Interviewer: The target is the sulfurtransferase complex subunit TusB from Pseudomonadota: MLHIINKATPDASLEQCRTLIDPQQDAVLLMADGVLSALASYAYWPQSLAVFALSRDIEARAINAYLAPHIQIIDDAGFVALTEQHAQSISW

The starting antibody Fv, numbered sequentially along each chain, is: VH: EVQLQQSGAELVRPGALVKLSCKASGFTSDSYAIHWVKQRPEQGLELIGWINIENGRAIYDPKFQDKASITADTSSNTAYLQLSSLTSEDTAVYYCARAKYFFADYWGQGTTLTVSS VL: DIKMTQSPSSMSASLGESVTITCKASRDISGIFSWYQQKPWKSPKTLIYYSDKLADGVPSRFSGSGSGQDYSLTISSLESDDTATYYCLQLLSQLLTFGSGTKLELK

Predicted starting complex, target first:
């Protein structure tokens, strides 16, 4: 399952996303304002979870230096590959 | 509901060591950070440092690197702030807070520490 | 680290007036910025997050604006309950940084 986070709003749907994730089978993709959840001082995403962030959204917000170290930065080709690796995706 | 409950007021002598606690309850995840904030009487807020509850790794503001030790007990969801070699400059209210993207959304009630000879 | 320069340090204003408090960051912080209100003997309370979003339960007479390095809090139609100290906070870097505070008193 690929979980896609594209908003910054700290709401109940994002907390639901965190409770539904299977760290062995699932991945998280951060895009747009969703990349802000990956800032290191929040400690939001567990280190065991595969978490990806789109490079263009990271660069547009100038936050590369502040990301949690386990966040994997990917380009659009990496995004396509990630969507091909997962049979289902959910946007939150 | 999410709460941060801090330990009670402390009155200590210079040179002593103190350990303050911050117990988190109502959180839905074991992945979060607790930040410790100092406020001297009639002064502003200043970050001491923070701890990742999941892995126990602490990060300190350089001003506090030789003063403070931040630890956590994940099984009880409790963060600790230890202050050593206390002086009158350590007299302050100490807050714990969680930063949830874009803001510190939960604050403890504060612990008053008084260092008096 | 990212330094926050908050001004003014204190101000007095009359009921019903509008006031503006400013913070300048030492670098572009992309709106990852918040405003807090603190009353004596109380924990800080979030007013504004993500530079211009109202926190739940905060009256609309509070508003935030700004981008890049420059941010402001405007309080319109001042009420006596607005007597407090106001702090800005950047939440971009590994070490969160507060402004020095603005003490607001109603005449």
């Amino acid at each position: 399952m690929l979980h896609i986070i594209n908003k910054a709003t700290p709401d109940a749907s994002l907390e639901q996303c965190r409770t539904l994730i299977d760290p062995q089978q699932d991945a998280v993709l951060l895009m747009a304002d969703g990349v802000l959840s990956a800032l290191a001082s929040y400690a939001y995403w567990p280190q065991s979870l595969a978490v990806f962030a789109l490079s263009r959204d990271i660069e547009a917000r100038a936050i590369n230096a502040y990301l949690a170290p386990h966040i994997q930065i990917i380009d659009d080709a990496g995004f396509v590959a990630l969507t091909e690796q997962h049979a289902q995706s959910i946007s939150w | 509901e999410v709460q941060l409950q801090q330990s009670g007021a402390e009155l200590v002598r210079p040179g002593a060591l103190v350990k303050l606690s911050c117990k988190a309850s109502g959180f839905t995840s074991d992945s979060y950070a607790i930040h410790w904030v100092k406020q001297r009487p009639e002064q502003g807020l200043e970050l001491i440092g923070w701890i990742n509850i999941e892995n126990g790794r602490a990060i300190y503001d350089p001003k506090f690197q030789d003063k403070a030790s931040i630890t956590a007990d994940t099984s009880s969801n409790t963060a600790y702030l230890q202050l050593s070699s206390l002086t009158s400059e350590d007299t302050a209210v100490y807050y714990c807070a969680r930063a949830k993207y874009f803001f510190a959304d939960y604050w403890g009630q504060g612990t008053t520490l008084t260092v008096s000879s | 680290d990212i330094k926050m320069t908050q001004s003014p340090s204190s101000m007095s204003a009359s009921l019903g007036e509008s006031v503006t408090i400013t913070c300048k960051a030492s670098r572009d912080i992309s709106g990852i910025f918040s405003w807090y209100q603190q009353k004596p003997w109380k924990s800080p309370k979030t007013l504004i997050y993500y530079s211009d979003k109202l926190a739940d339960g905060v009256p609309s007479r509070f508003s935030g604006s700004g981008s890049g390095q420059d941010y402001s809090l405007t309080i319109s139609s001042l009420e006596s309950d607005d007597t407090a100290t106001y702090y800005c906070l950047q939440l971009l870097s590994q070490l969160l940084t507060f402004g020095s505070g603005t003490k607001l008193e109603l005449k």

Designer: All structures and binding effects here are predictions, not measurements.

Interviewer: The first trial combines VL Y50R, L92I and S93Y. How does it compare with our reference, the starting design?

Designer: Predicted affinity falls sharply. In the reference, VL Y50 in CDR-L2 touches target A8 and hydrogen-bonds to D33. In CDR-L3, VL L92 meets target L39, I63 and Y66, and VL S93 also meets Y66. The variant cannot be placed reliably, so the cause is unclear.

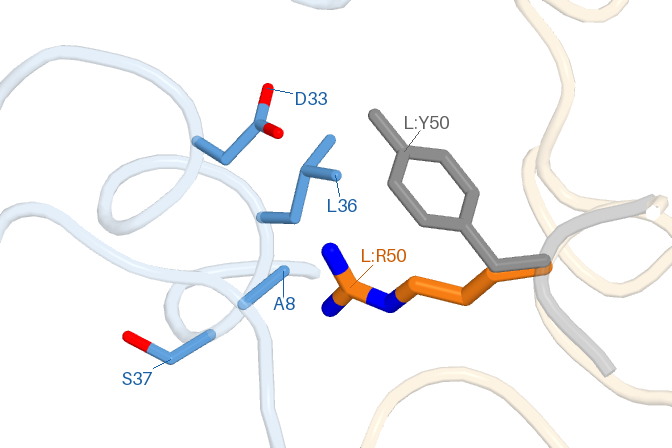
VL Y50R is overlaid on the reference pose near target A8, D33 and L36, with the old side chain gray, the new orange and target residues blue. Here and below, any dashes link polar atoms that lie close in one sampled model; only those that persist from model to model count as bonds in the text.

Interviewer: What about VH S31D and Y101W with VL Y50Q?

Designer: This is expected to hurt badly. VH S31 in CDR-H1 originally hydrogen-bonds to target R18 and A43, while VH Y101 in CDR-H3 lies against target P10, L14, S37, Y42 and Y44. No dependable pose shows what replaces these contacts or those of VL Y50.

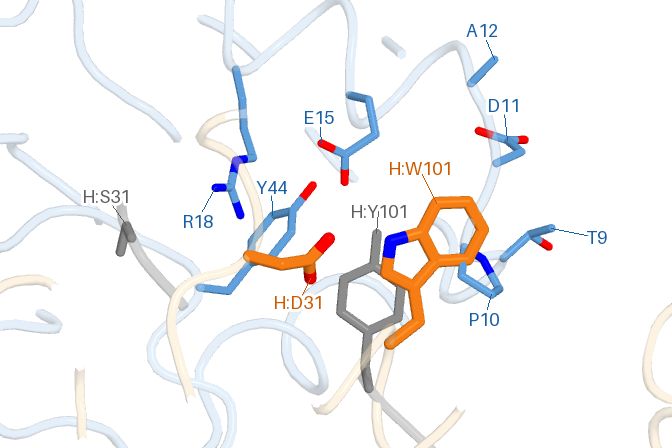
VH Y101W and S31D are overlaid on the reference pose near target P10, E15, R18 and Y44.

Interviewer: And VH S31N and Y101N with VL S93G?

Designer: They are predicted to diminish binding greatly. Asparagine may be too small and polar to replace the ring at VH 101, but the pose is uncertain and no substitution is isolated.

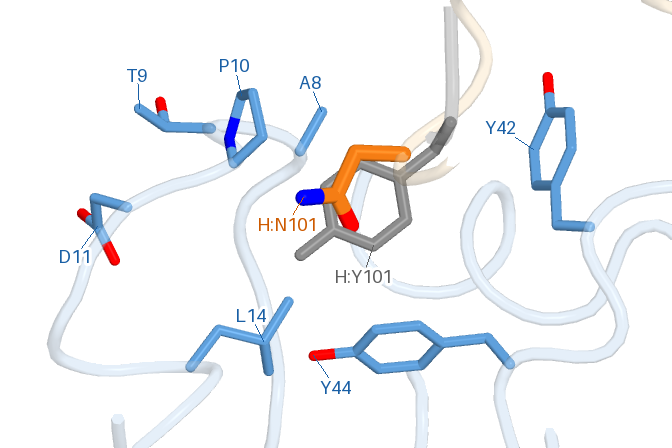
VH Y101N is overlaid on the reference pose near target P10, L14, Y42 and Y44.

Interviewer: What does VL S93D do alone?

Designer: Predicted affinity holds about level, so the reference stays. Aspartate rests against target Y66 as serine does, suggesting that a charge is tolerated here without adding much.

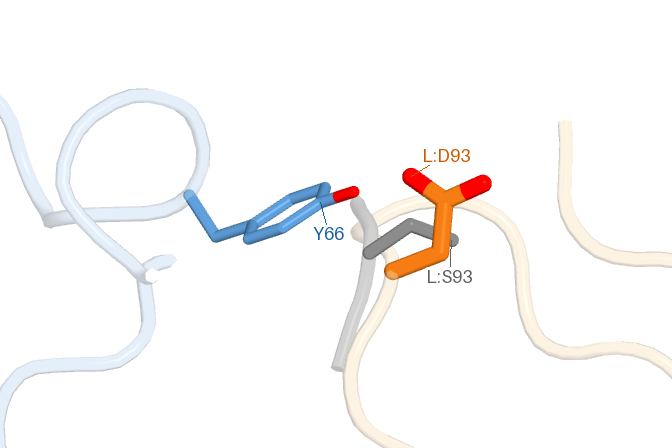
VL S93D is shown with target Y66.

Interviewer: And VH S31E?

Designer: It is expected to hurt. Serine's hydrogen bonds and its contact with target P46 disappear, and glutamate finds no stable partner. Neighboring VH Y32 also loses its backbone bond to target A43. The longer, charged side chain probably fits poorly.

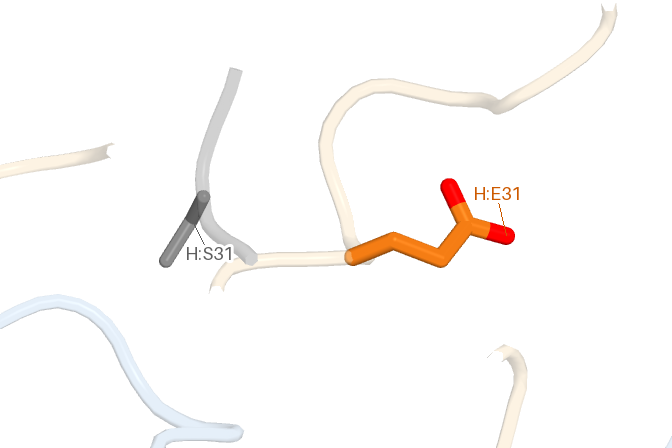
VH S31E is shown with the old binder overlaid on the new pose and no target residue close enough to draw.

Interviewer: How does VH A99F, in CDR-H3, fare?

Designer: It is predicted to boost binding and joins the reference. Like alanine, phenylalanine only grazes target Y42, so its own contacts do not explain the gain. VH K100 gains a salt bridge to target D11, while VH Y101 leaves target P10, L14 and Y44. The ring may act by rearranging the loop.

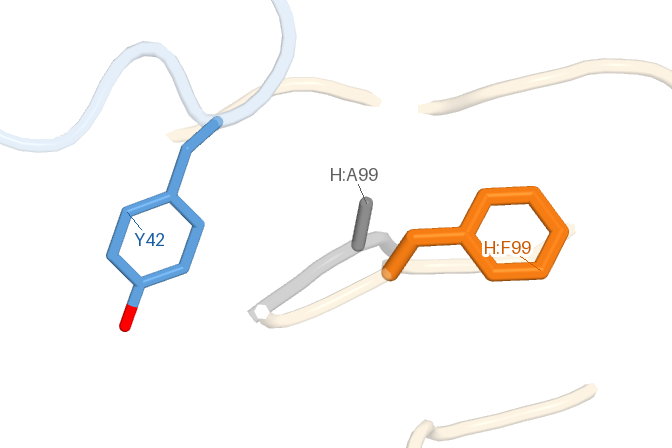
VH A99F is shown with target Y42.

Interviewer: On that background, what about VH S31L?

Designer: Predicted affinity falls. Leucine keeps the backbone bond to target R18 and touches R18, W45 and P46, but gives up serine's bonds to the backbone of target A43 and Y44. The pose shifts, perhaps to accommodate leucine's length.

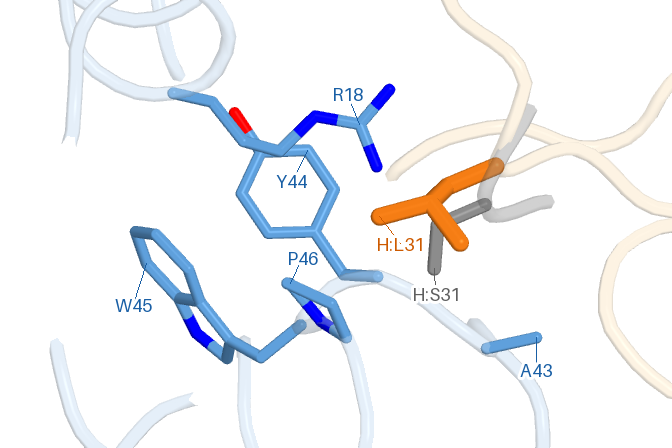
VH S31L is shown with target R18, A43, Y44, W45 and P46.

Interviewer: What happens with VH E54L plus VL I32Q and L96N?

Designer: A large drop in affinity is predicted. VH 54 in CDR-H2 loses its contact with target P46 and its bond to the Q47 backbone. Glutamine at VL 32 in CDR-L1 still meets target L36 and L39 and adds a hydrogen bond to Y42, while VL 96 remains marginal beside target S41. The pose also shifts, and no single substitution can be blamed.

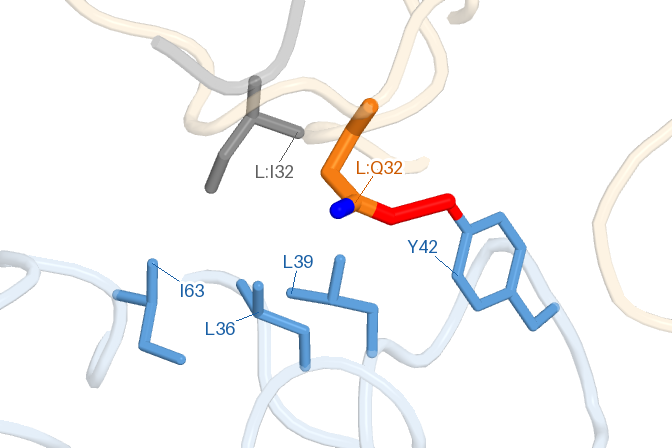
VL I32Q is shown with target L36, L39, Y42 and I63.

Interviewer: And VH Y101W by itself?

Designer: Predicted binding is essentially unchanged, so tyrosine stays. Tryptophan retains target L36, S37 and Y42 and also reaches K7, A8, L14 and G34. There seems to be room for a larger ring, though broader contact brings no clear benefit.

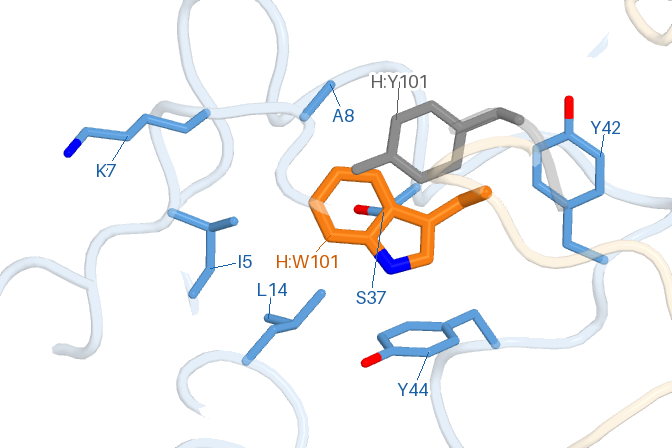
VH Y101W is shown with target K7, A8, L14, S37 and Y42.

Interviewer: What about VH E54Y and Y106W with VL I32Y?

Designer: Together they are expected to hurt severely. They replace VH E54 beside target P46 and Q47, the VH Y106 that hydrogen-bonds to target D11, and VL I32 against target L36 and L39. The added bulk might crowd the interface, but there is no trustworthy pose to confirm it.

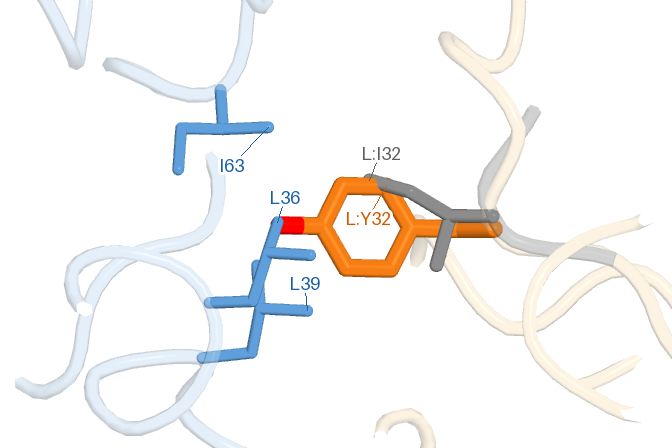
VL I32Y is overlaid on the reference pose near target L36, L39 and I63.

Interviewer: How do VH S31M and E54A fare with VL S30Y?

Designer: They are predicted to diminish binding. Methionine touches target R18, Y44 and P46 without serine's hydrogen bonds, and alanine lets go of target P46 and Q47. VL 30 stays against target R61, but its hydrogen bond moves from that residue's backbone to A60's. The pose shifts, and the lost bonds may contribute to the decline.

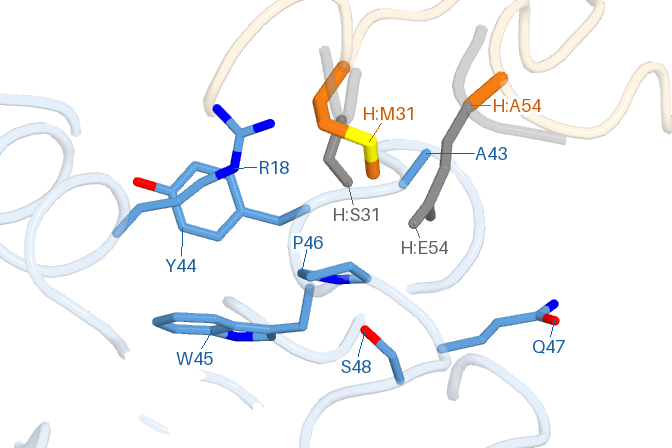
VH S31M and E54A are shown with target R18, Y44, P46 and Q47.

Interviewer: And VH Y32K?

Designer: Predicted affinity falls. The backbone bond to target A43 is lost, and lysine puts a positive charge near target R18. Repulsion may unsettle CDR-H1, since VH S29 and S31 lose hydrogen bonds too.

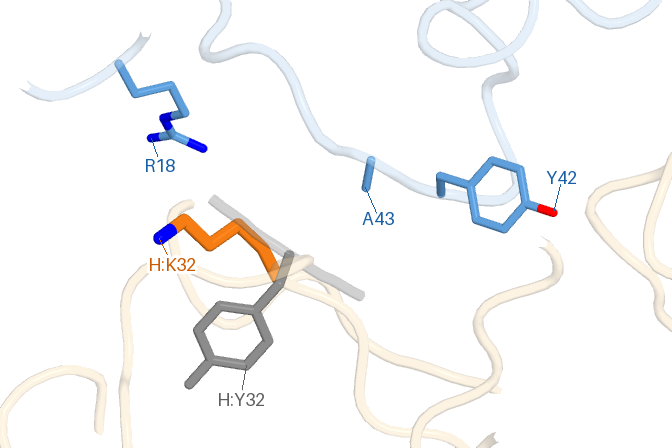
VH Y32K is shown with target R18, Y42 and A43.

Interviewer: What comes of VH S31V with VL I32L and S93G?

Designer: Predicted affinity rises substantially, and all three enter the reference. Valine keeps target P46 but drops serine's hydrogen bonds. Leucine keeps target L36 but not L39, and glycine only brushes target S41 and Y66. These local losses do not explain the gain.

Elsewhere, VH F102 reaches target P10, VL I2 meets target Y66, and VL R27 trades its bond to Y66 for one to the target R61 backbone. The VH K100 salt bridge disappears. Compact valine and flexible glycine may let the loops settle differently, but the credit belongs to the whole set.

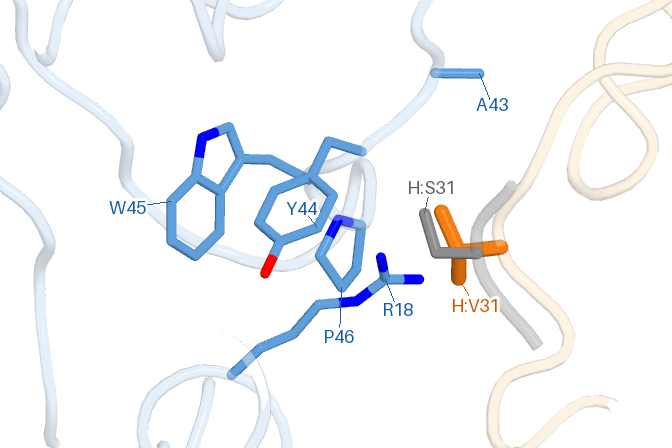
VH S31V is shown with target R18, A43, Y44, W45 and P46.

Interviewer: What about VH N55Q and R57Y with VL L92F?

Designer: That combination is predicted to diminish binding greatly. In CDR-H2, VH 55 stays against target Q47 and adds a hydrogen bond, while VH 57 still only skims target A40 and P69. Phenylalanine at VL 92 meets target I63 and Y66 as leucine does. VL I2 loses target Y66 and VL R27 no longer rests against target A62, but these changes hardly explain so large a drop.

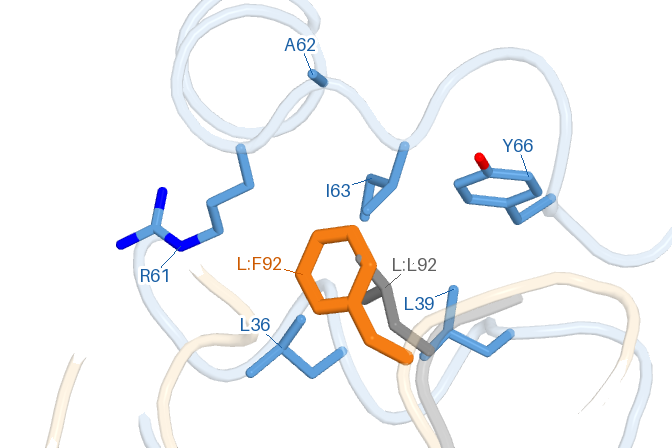
VL L92F is shown with target L36, L39, I63 and Y66.

Interviewer: And VH S29D?

Designer: It is expected to make little difference, so serine stays. A hydrogen bond to target R18 becomes a salt bridge, whose attraction may be offset by the cost of stripping water from the charges.

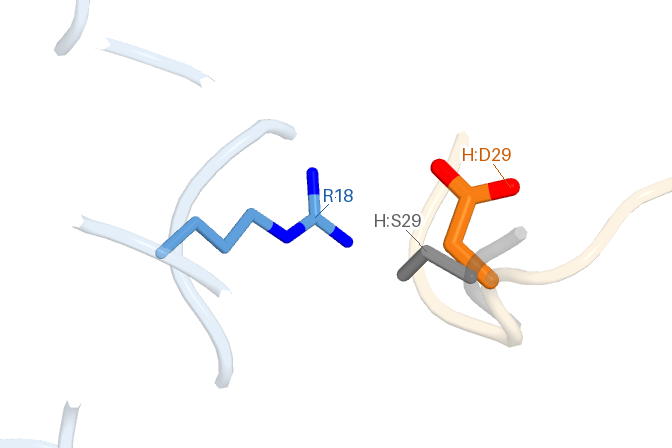
VH S29D is shown with target R18.

Interviewer: What does VL L32S do?

Designer: It is expected to hurt. Serine loses leucine's contact with target L36 and scarcely reaches Y42. Although VL Y50 gains a bond to target D33 and VL L91 meets target Y42, these apparently cannot replace the hydrophobic contact.

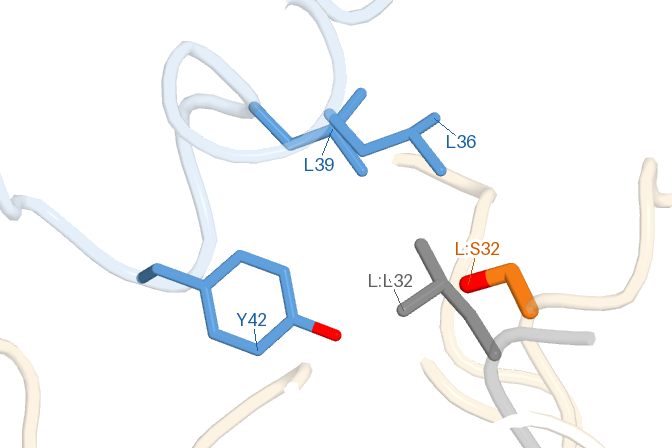
VL L32S is shown with target L36, L39 and Y42.

Interviewer: Which design is best overall?

Designer: The one carrying VH S31V and A99F with VL I32L and S93G. Its interface is confidently modelled, and its predicted binding is far better than the start's.

Its sequence is: VH: EVQLQQSGAELVRPGALVKLSCKASGFTSDVYAIHWVKQRPEQGLELIGWINIENGRAIYDPKFQDKASITADTSSNTAYLQLSSLTSEDTAVYYCARFKYFFADYWGQGTTLTVSS VL: DIKMTQSPSSMSASLGESVTITCKASRDISGLFSWYQQKPWKSPKTLIYYSDKLADGVPSRFSGSGSGQDYSLTISSLESDDTATYYCLQLLGQLLTFGSGTKLELK

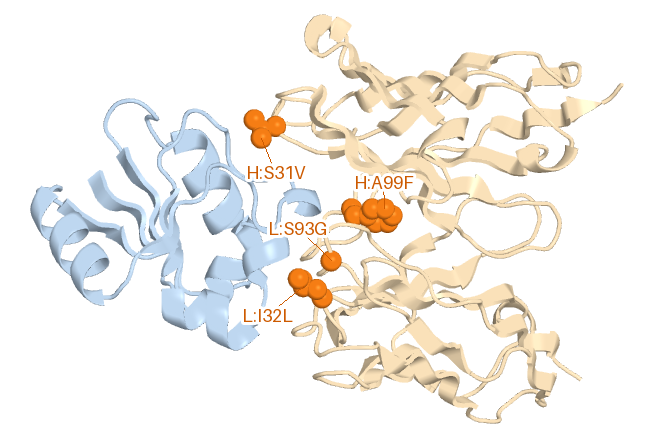
The final complex shows the target in pale blue and the binder in pale orange, with side chains that differ from the start as orange spheres.

Interviewer: What does this target want from a binder?

Designer: The predictions favor an aromatic center. VH Y101, F102 and F103 cover the target surface around A8, P10, L36, L39 and Y42, flanked by VH W50 on target A40 and S41 and VL Y50 on target A8. They also favor aliphatic side chains at VL 32, against target L36, and VL 92, against target I63 and Y66. Phenylalanine is favored at VH 99, and VH V31, VL L32 and VL G93 are favored as a set. At the polar rim, VH E54 bonds to the target Q47 backbone, and either serine or aspartate at VH 29 suits target R18.

The predictions disfavor glutamate or leucine at VH 31, lysine at VH 32 near target R18, and serine at VL 32. Replacing VH E54, VL Y50 or VL L92 also looks risky, though that evidence comes only from combined substitutions.